Q: What is the starting design, and how does it sit? It is an antibody Fv against an arsenate reductase from Flavobacteriaceae.

The target sequence: MIVIYQHPKCKAAKKCVKILETDFKQNQEVTYEGLDVTEEDLKRIIKILDCKPIDLIKLGHTIWKTLLRFIDFSDDELIKVMLHYPLIIKSPIVINGNKAVIGRPPELIKHII

The starting Fv: VH: EVQLQESGPSLVKPSQTLSLTCSVTGDSVSRRVWSWIRKFPGNKLEYMGYISSEGETNYHPSLKSRISITRDTSKNQYYLQLNSVTTEDTATYYCARNSMYYWGQGTSVTVSS VL: DIVLTQSPATLSVTPGDSVSLSCRASQSVPFLLHWYQQKSHESPRLLIKYADTRVSGIPSRFSGSGSGTDFTLSINSVETEDFGMYFCQQLASPNSTFGGGTKLEIK

Backbone model:
């Protein structure tokens, strides 16, 4: 089962699905989730991605650029920030079992198939 | 252990410029966001502004025309300059790391002729 | 600017009483709110960060709660060293602001 975490109307997520359907002929079921996730889900996603919390943040987002980057957050605090400001989370995040990738560019899903 | 220490004059005449120094030990001025806060008679606190690790500044709108926050990374110091002071600038001035865990001891400044 | 209204302005209590101090924001500050204690002739001391997280070394009788616009600092069984000023601060805008303070004094 492939799970795609995305913001509404994410074009990159649509491209990821197209690559799965046309280039890899995937028969696995695809499930979609929003990025307004629980703390437990976010920690699990970070663990599967094997990244730091900062790696999930859209550093170009207005809320980050004008406010949040000037606050000294620990990794655990960054997770709380993402729970309260989910729009700063990079989209899409594609999970296939114990493998995951941020689908930007969408072609990166090739590494988890 | 991080320590901050304010230094400068305790008495400034109206229309002059108030200049304060914050000396930092146990941390690097270049790696954090550093702020100035003042406490007026009557226990009112005002966040005056900050200087970021990249040298960007942000100031309270009411002070923007006469405040300057600068730093000298080789001396591990940062500075407050407040131009054209009046008796209403009489306050205790604090330097602080922007996580607000570390504060200087404060320095009392009186503006009087 | 986000205005923080603290109430009451003064709270007179006997040691051993439990108290709650209020901080109300003029607009939402989701969880980006700090609480400070300031005793006479001392610098402000951070007690609670991010609405509810007690800073290391702060006694467990202090706790914070709330989100959005309404925040509370609770002191369970006030001790004599707790008397002084208490301030809240919002960090939810680039122009950070403090509340007007609550004075905790002996009855």
């Amino acid at each position: 089962m492939i799970v795609i975490y995305q913001h509404p109307k994410c074009k990159a997520a649509k491209k990821c699905v197209k690559i799965l359907e046309t280039d890899f002929k995937q028969n696995q079921e695809v499930t979609y989730e929003g990025l307004d996730v629980t703390e437990e889900d976010l920690k699990r996603i970070i663990k599967i991605l094997d990244c730091k919390p900062i790696d999930l943040i859209k550093l170009g987002h207005t809320i980050w650029k004008t406010l949040l980057r000037f606050i000294d957050f620990s990794d655990d605090e960054l997770i709380k920030v993402m729970l309260h400001y989910p729009l700063i989370i990079k989209s899409p995040i594609v999970i296939n079992g114990n493998k995951a990738v941020i689908g930007r560019p969408p072609e990166l899903i090739k590494h988890i198939i | 252990e991080v320590q901050l220490q304010e230094s400068g004059p305790s008495l400034v005449k109206p229309s002059q410029t108030l200049s304060l120094t914050c000396s930092v030990t146990g941390d690097s001025v270049s790696r954090r966001v550093w702020s100035w806060i003042r406490k007026f008679p009557g226990n009112k606190l005002e966040y005056m502004g900050y200087i970021s690790s990249e040298g960007e500044t942000n100031y309270h709108p009411s002070l923007k025309s006469r405040i300057s926050i600068t730093r000298d990374t080789s001396k591990n110091q940062y500075y407050l300059q407040l131009n054209s002071v009046t008796t209403e600038d009489t306050a205790t001035y604090y330097c602080a790391r922007n996580s607000m865990y570390y504060w200087g001891q404060g320095t009392s400044v009186t503006v009087s002729s | 600017d986000i205005v923080l209204t603290q109430s009451p302005a003064t709270l007179s209590v006997t040691p051993g009483d439990s108290v709650s101090l209020s901080c109300r924001a003029s607009q939402s500050v989701p969880f980006l709110l700090h609480w400070y204690q300031q005793k006479s002739h001392e610098s402000p001391r951070l007690l609670i960060k991010y609405a509810d997280t007690r800073v290391s070394g702060i006694p467990s009788r202090f706790s914070g709660s709330g989100s959005g616009t309404d925040f509370t600092l609770s002191i369970n069984s006030v001790e004599t060293e707790d008397f002084g000023m208490y301030f809240c601060q919002q960090l939810a805008s680039p122009n950070s602001t403090f509340g007007g303070g609550t004075k905790l004094e002996i009855k």

A: All structures and binding outcomes here are predictions, with no measurements behind them. Numbering runs sequentially along each chain; antibody residues carry HC (heavy chain) or LC (light chain), and unlabelled residues are the target's.

HC Val33, HC Tyr50 and HC Ser52 surround the target's Phe70, whose backbone hydrogen-bonds to HC Asn98, while HC Glu56 forms a salt bridge with Arg69. LC Phe31 lies against helical Lys80, Val81 and His84, and LC Leu32 against loop residues Phe73 and Tyr85. LC Tyr50 covers Phe73 and Glu77, which pairs with framework LC Lys49. This is the baseline until a candidate improves on it.

Q: What does LC Pro30Gly do?

A: It is predicted to weaken binding. The CDR-L1 proline brushes His84 and Tyr85; glycine grazes only His84, and the hydrogen bond from HC Asn98 to Phe70 disappears. Having no side chain may leave the loop too flexible.

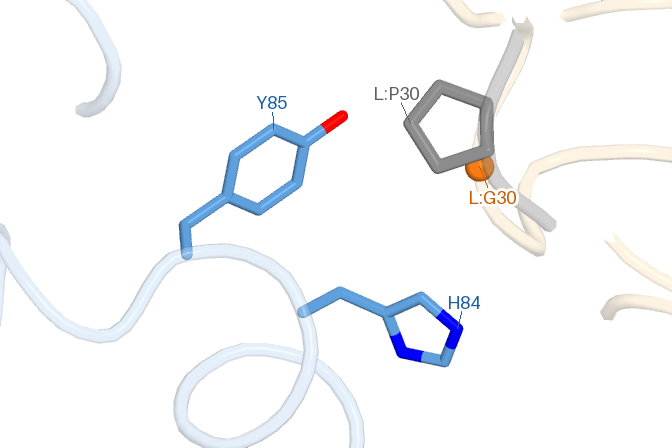
LC Pro30Gly beside His84 and Tyr85, with the old side chain gray, the new one orange and target residues blue. The close-ups each come from a single predicted structure, whose polar contacts are dashed; only those that persist from model to model count as bonds in the text.

Q: And LC Leu91Ile/Pro94Met, in CDR-L3?

A: This candidate is expected to be a weaker binder. Faint contacts with Thr66, Leu67 and Ile71 give way to firmer ones, LC Ile91 on Ile71 and LC Met94 on Thr66. However, the HC Asn98 hydrogen bond is lost again, which may outweigh that packing.

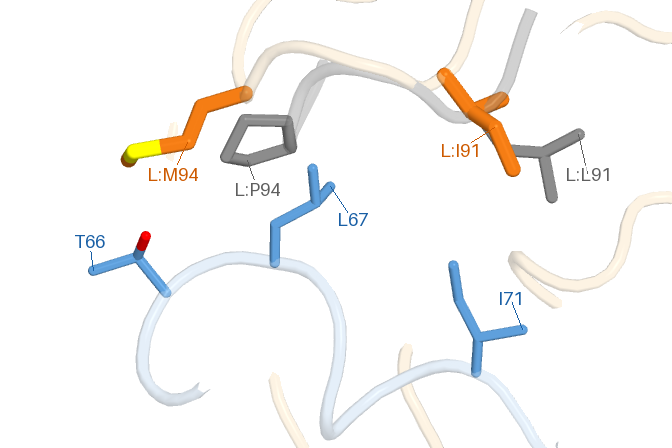
LC Leu91Ile/Pro94Met with Thr66, Leu67 and Ile71.

Q: How about LC Pro30Ser?

A: Predicted binding is essentially unchanged, so the baseline stays. Serine skims His84 and Tyr85 just as proline does, suggesting that the ring itself is dispensable.

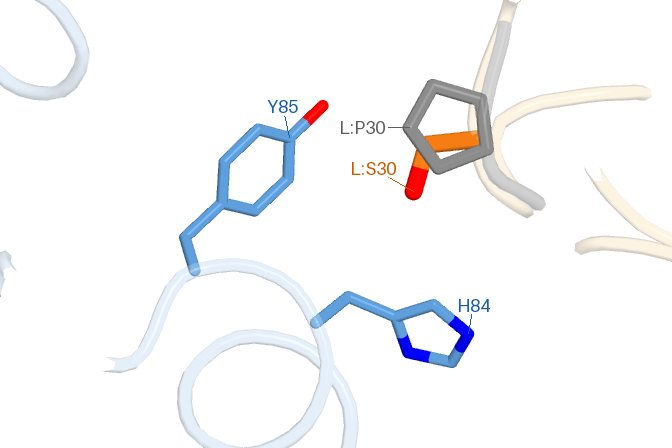
LC Pro30Ser near His84 and Tyr85.

Q: What happens with LC Ser93Asp/Pro94Asp?

A: It is predicted to bind far more weakly. The original residues lightly touch Leu67, and the proline also Thr66, but the candidate cannot be placed reliably. Neighboring negative charges may be costly beside a leucine, though neither substitution can be blamed alone.

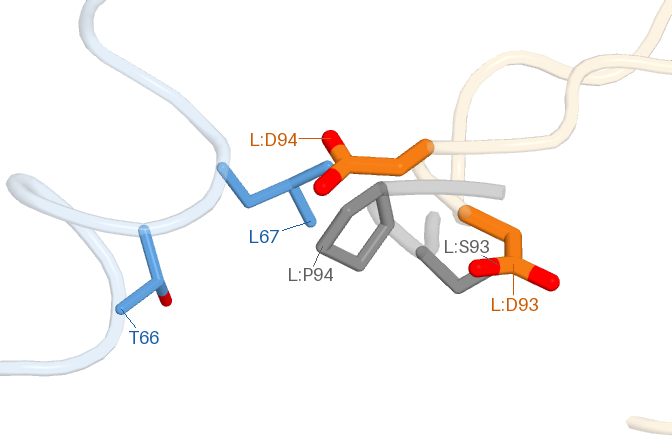
LC Ser93Asp/Pro94Asp with Thr66 and Leu67.

Q: What about HC Glu54Asp, in CDR-H2?

A: The prediction is about level, and the substitution is not kept. Glutamate only grazes Arg69, whereas the shorter aspartate forms a salt bridge with it. Perhaps that adds little because HC Glu56 already pairs with this arginine.

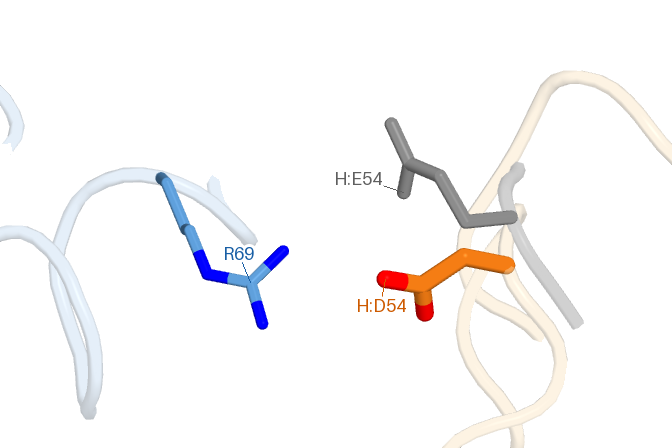
HC Glu54Asp next to Arg69.

Q: How does LC Ser93Phe fare?

A: A weaker binder is expected. Serine sits at the edge of Leu67, and with phenylalanine no dependable pose emerges. The cause is uncertain, but the position may have little room for a ring.

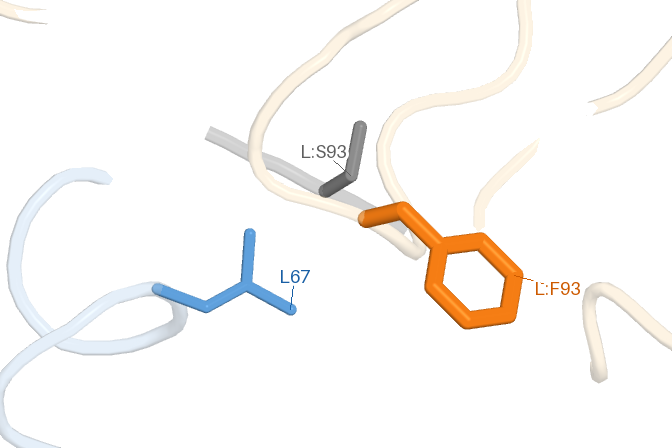
LC Ser93Phe beside Leu67.

Q: And LC Tyr50Val, in CDR-L2?

A: The candidate is predicted to bind more weakly. Tyrosine spreads across Phe73 and Glu77, while the valine version has no trustworthy placement. A short, branched side chain probably cannot cover the same surface.

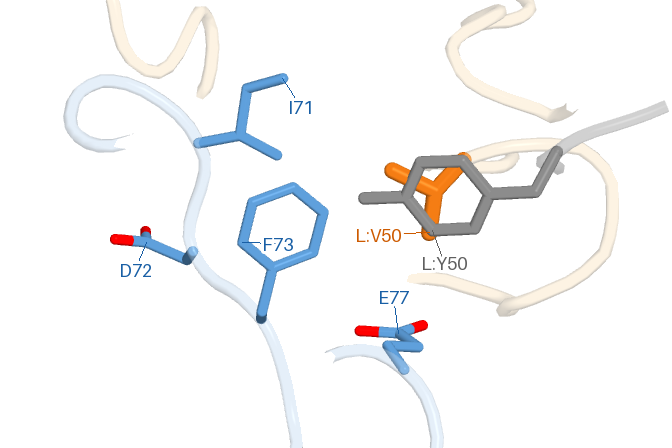
LC Tyr50Val with Ile71, Asp72, Phe73 and Glu77.

Q: What comes of LC Phe31Leu?

A: This is predicted to weaken binding. Leucine still meets Lys80, Val81 and His84. LC Pro30 even gains packing and a backbone hydrogen bond with Tyr85, and LC Leu32 reaches Ile71. These contacts do not explain the decline; possibly a flat ring fits the helix more closely.

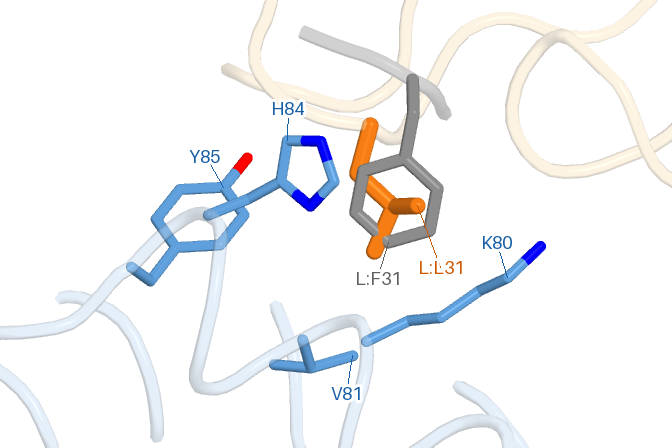
LC Phe31Leu against Lys80, Val81, His84 and Tyr85.

Q: And LC Phe31Ile?

A: It is expected to be a much weaker binder. Where phenylalanine rests on Lys80, Val81 and His84, isoleucine leaves the pose unresolved. Like leucine it lacks the ring, and branching close to the backbone may further spoil the fit.

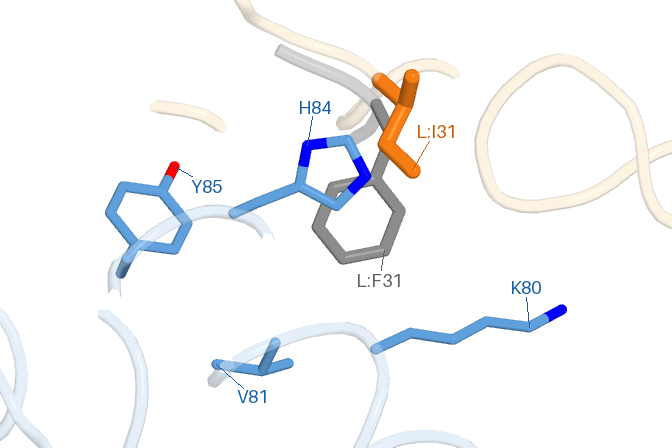
LC Phe31Ile laid onto the earlier design's pose, with Lys80, Val81, His84 and Tyr85.

Q: What does HC Tyr50Arg/Glu56Tyr do?

A: Predicted binding hardly moves, and the baseline stands. HC Arg50 keeps the contact with Phe70, while HC Tyr56 trades the Arg69 salt bridge for packing against Arg69 and Phe70. HC Arg32 and HC Val33 now touch Asp72, the valine also through a backbone hydrogen bond. Gains and losses may cancel.

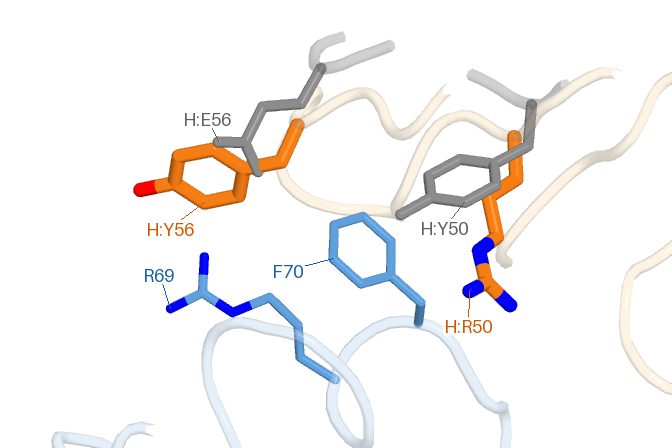
HC Tyr50Arg/Glu56Tyr around Arg69 and Phe70.

Q: What about LC Tyr50Phe?

A: It is predicted to bind more tightly and becomes the baseline. The ring keeps Phe73 and Glu77 and now reaches Ile71. Dropping the hydroxyl plausibly lets it settle against these largely nonpolar neighbors while preserving the breadth that valine lacks.

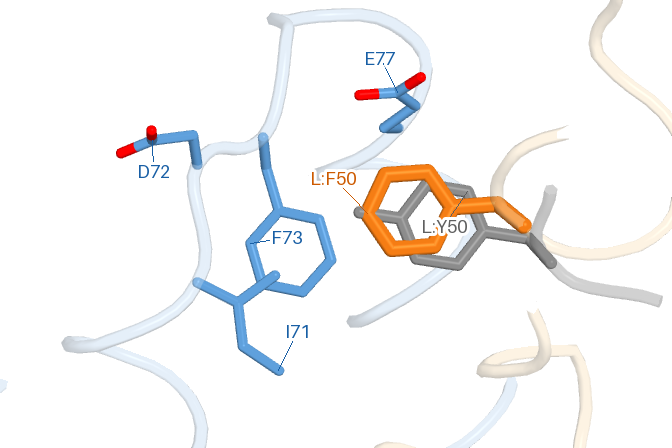
LC Tyr50Phe with Ile71, Asp72, Phe73 and Glu77.

Q: How does HC Val33Thr with LC Pro30Asp compare?

A: Binding is predicted to stay about the same, so neither is adopted. Threonine has less contact with Phe70 than valine does. LC Pro30, which leans on His84 in this baseline, gives way to an aspartate that touches and hydrogen-bonds to Tyr85. Asp72 gains salt bridges with HC Arg32 and HC Arg97, and its backbone hydrogen-bonds to HC Ser99. But LC Leu32 leaves Phe73 and Tyr85, so lost packing may offset the polar gains.

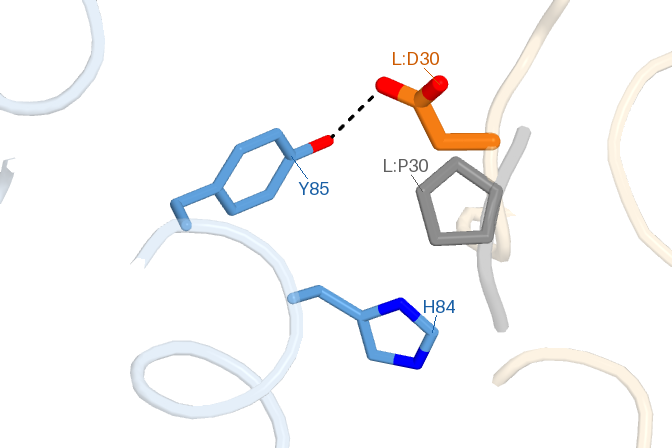
LC Pro30Asp near His84 and Tyr85.

Q: And LC Phe31Leu/Leu32Ile?

A: Much weaker binding is predicted. The original pair spans Lys80, Val81, His84, Phe73 and Tyr85; the replacements yield no reliable complex. LC Phe31Leu alone carries a smaller predicted penalty on the earlier baseline, hinting that isoleucine adds to the damage.

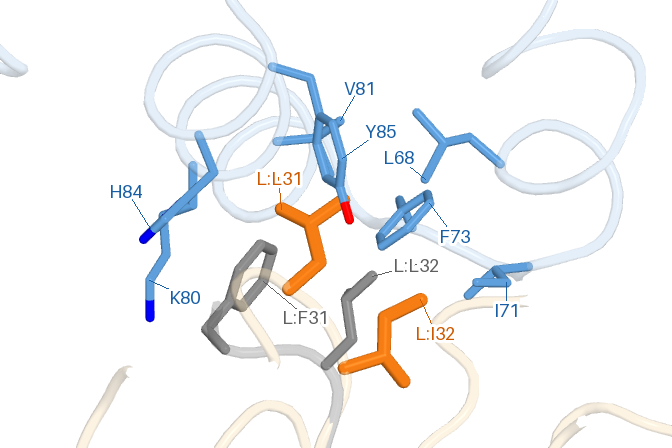
LC Phe31Leu/Leu32Ile laid onto the earlier design's pose, with Phe73, Lys80, Val81, His84 and Tyr85.

Q: What about LC Phe31Trp/Leu32Ile?

A: This too is expected to be a far weaker binder. Neither the phenylalanine's helix contacts nor the leucine's loop contacts can be confirmed for their replacements, because the pose is uncertain. Tryptophan may be too large, but the accompanying isoleucine prevents a separate verdict.

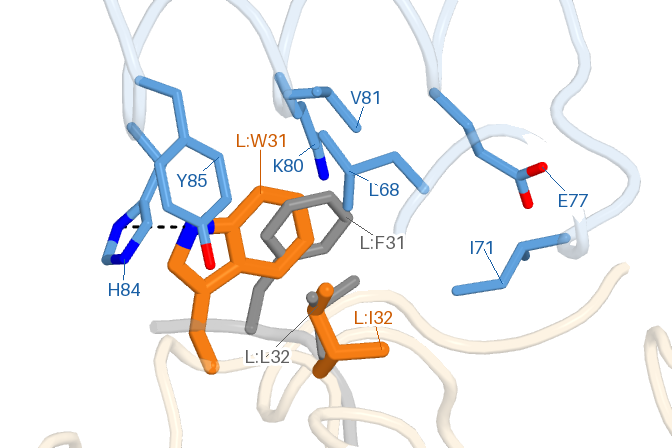
LC Phe31Trp/Leu32Ile among Ile71, Lys80, Val81, His84 and Tyr85.

Q: What does LC Pro30Lys do?

A: The substitution is predicted to strengthen binding and joins the baseline. Proline leans on His84; lysine lies along both His84 and Tyr85 and hydrogen-bonds to the His84 backbone. A long chain ending in a hydrogen-bond donor seems to offer something that glycine, serine and aspartate cannot.

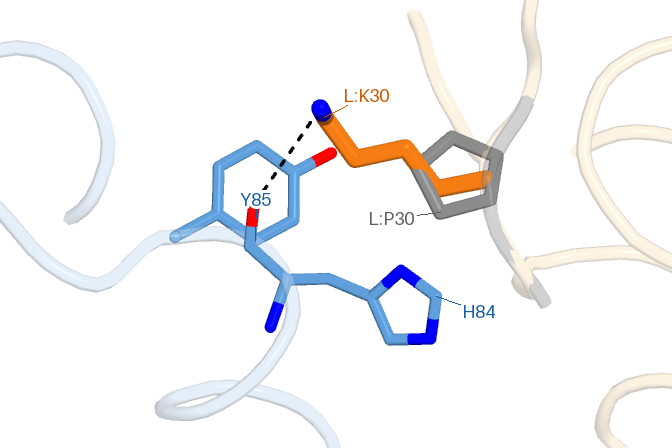
LC Pro30Lys beside His84 and Tyr85.

Q: And LC Phe31Tyr/Asp52Trp?

A: The pair is predicted to weaken binding greatly, leaving no credible pose. In the baseline, LC Phe31 covers Lys80, Val81 and His84, and LC Asp52 forms a salt bridge with Lys80. Tryptophan removes that charge and tyrosine adds a hydroxyl near a nonpolar patch; either could be responsible.

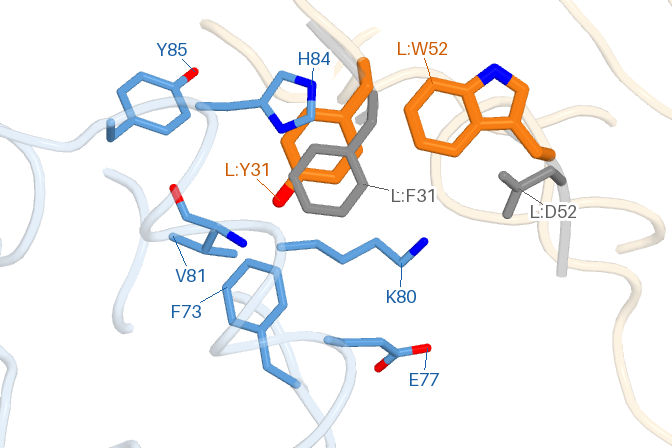
LC Phe31Tyr/Asp52Trp with Glu77, Lys80, Val81 and His84.

Q: How does HC Tyr50Phe/Met100Gln fare?

A: It is expected to be a stronger binder, and both substitutions are carried forward. HC Phe50 sits against Phe70 as the tyrosine does, while HC position 100, in CDR-H3, makes no lasting target contact before or after. The contacts leave the gain unexplained, and neither substitution can take sole credit.

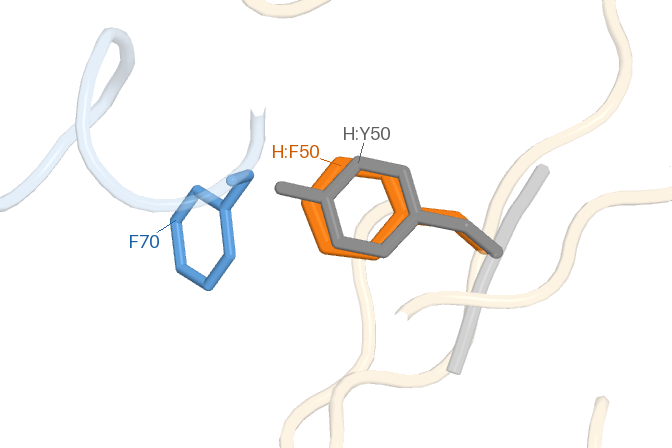
HC Tyr50Phe against Phe70.

Q: What happens with LC Leu32Trp?

A: It is predicted to bind much more weakly. Leucine nestles against Phe73 and Tyr85, whereas the tryptophan candidate finds no convincing position. Together with the isoleucine candidates, this suggests a space sensitive to both size and shape.

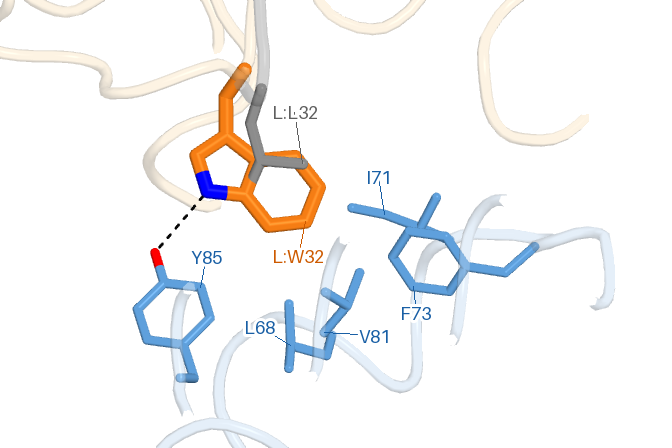
LC Leu32Trp among Leu68, Ile71, Phe73, Val81 and Tyr85.

Q: Which design comes out best overall?

A: The one combining HC Tyr50Phe/Met100Gln with LC Pro30Lys/Tyr50Phe. It is predicted to bind far more tightly than the start, with a confidently modelled interface.

Its sequence: VH: EVQLQESGPSLVKPSQTLSLTCSVTGDSVSRRVWSWIRKFPGNKLEYMGFISSEGETNYHPSLKSRISITRDTSKNQYYLQLNSVTTEDTATYYCARNSQYYWGQGTSVTVSS VL: DIVLTQSPATLSVTPGDSVSLSCRASQSVKFLLHWYQQKSHESPRLLIKFADTRVSGIPSRFSGSGSGTDFTLSINSVETEDFGMYFCQQLASPNSTFGGGTKLEIK

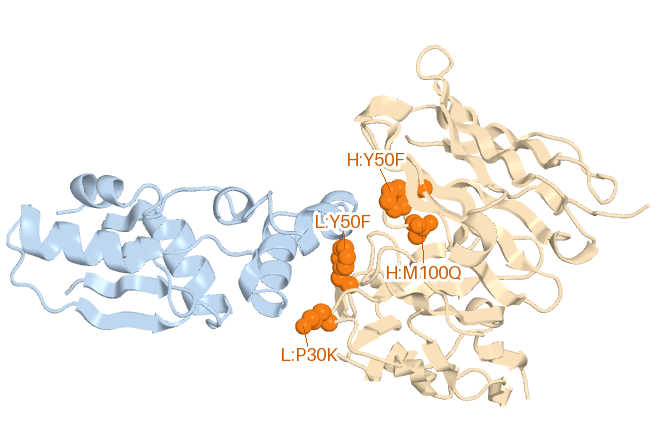
The whole final complex, with the target pale blue, the binder pale orange and side chains that differ from the start as orange spheres.

Q: What does this target want from a binder?

A: The predictions favor close nonpolar packing bordered by matching charges. In the light chain, that means LC Phe31 against Lys80, Val81 and His84, LC Leu32 against Phe73 and Tyr85, and LC Phe50 across Ile71, Phe73 and Glu77. LC position 30 does best with a long hydrogen-bond donor, lysine, reaching the His84 backbone.

In the heavy chain, the favored design encloses Phe70 with HC Val33, HC Phe50 and HC Ser52 and keeps the HC Asn98 hydrogen bond to its backbone. Around these contacts, HC Glu54 and HC Glu56 pair with Arg69, LC Lys49 with Glu77, and LC Asp52 with Lys80, although extra salt bridges do not necessarily improve predicted binding.

The predictions argue against glycine at LC 30, aliphatic replacements for the rings at LC 31 and LC 50, tryptophan and probably isoleucine at LC 32, phenylalanine at LC 93, and paired aspartates facing Leu67.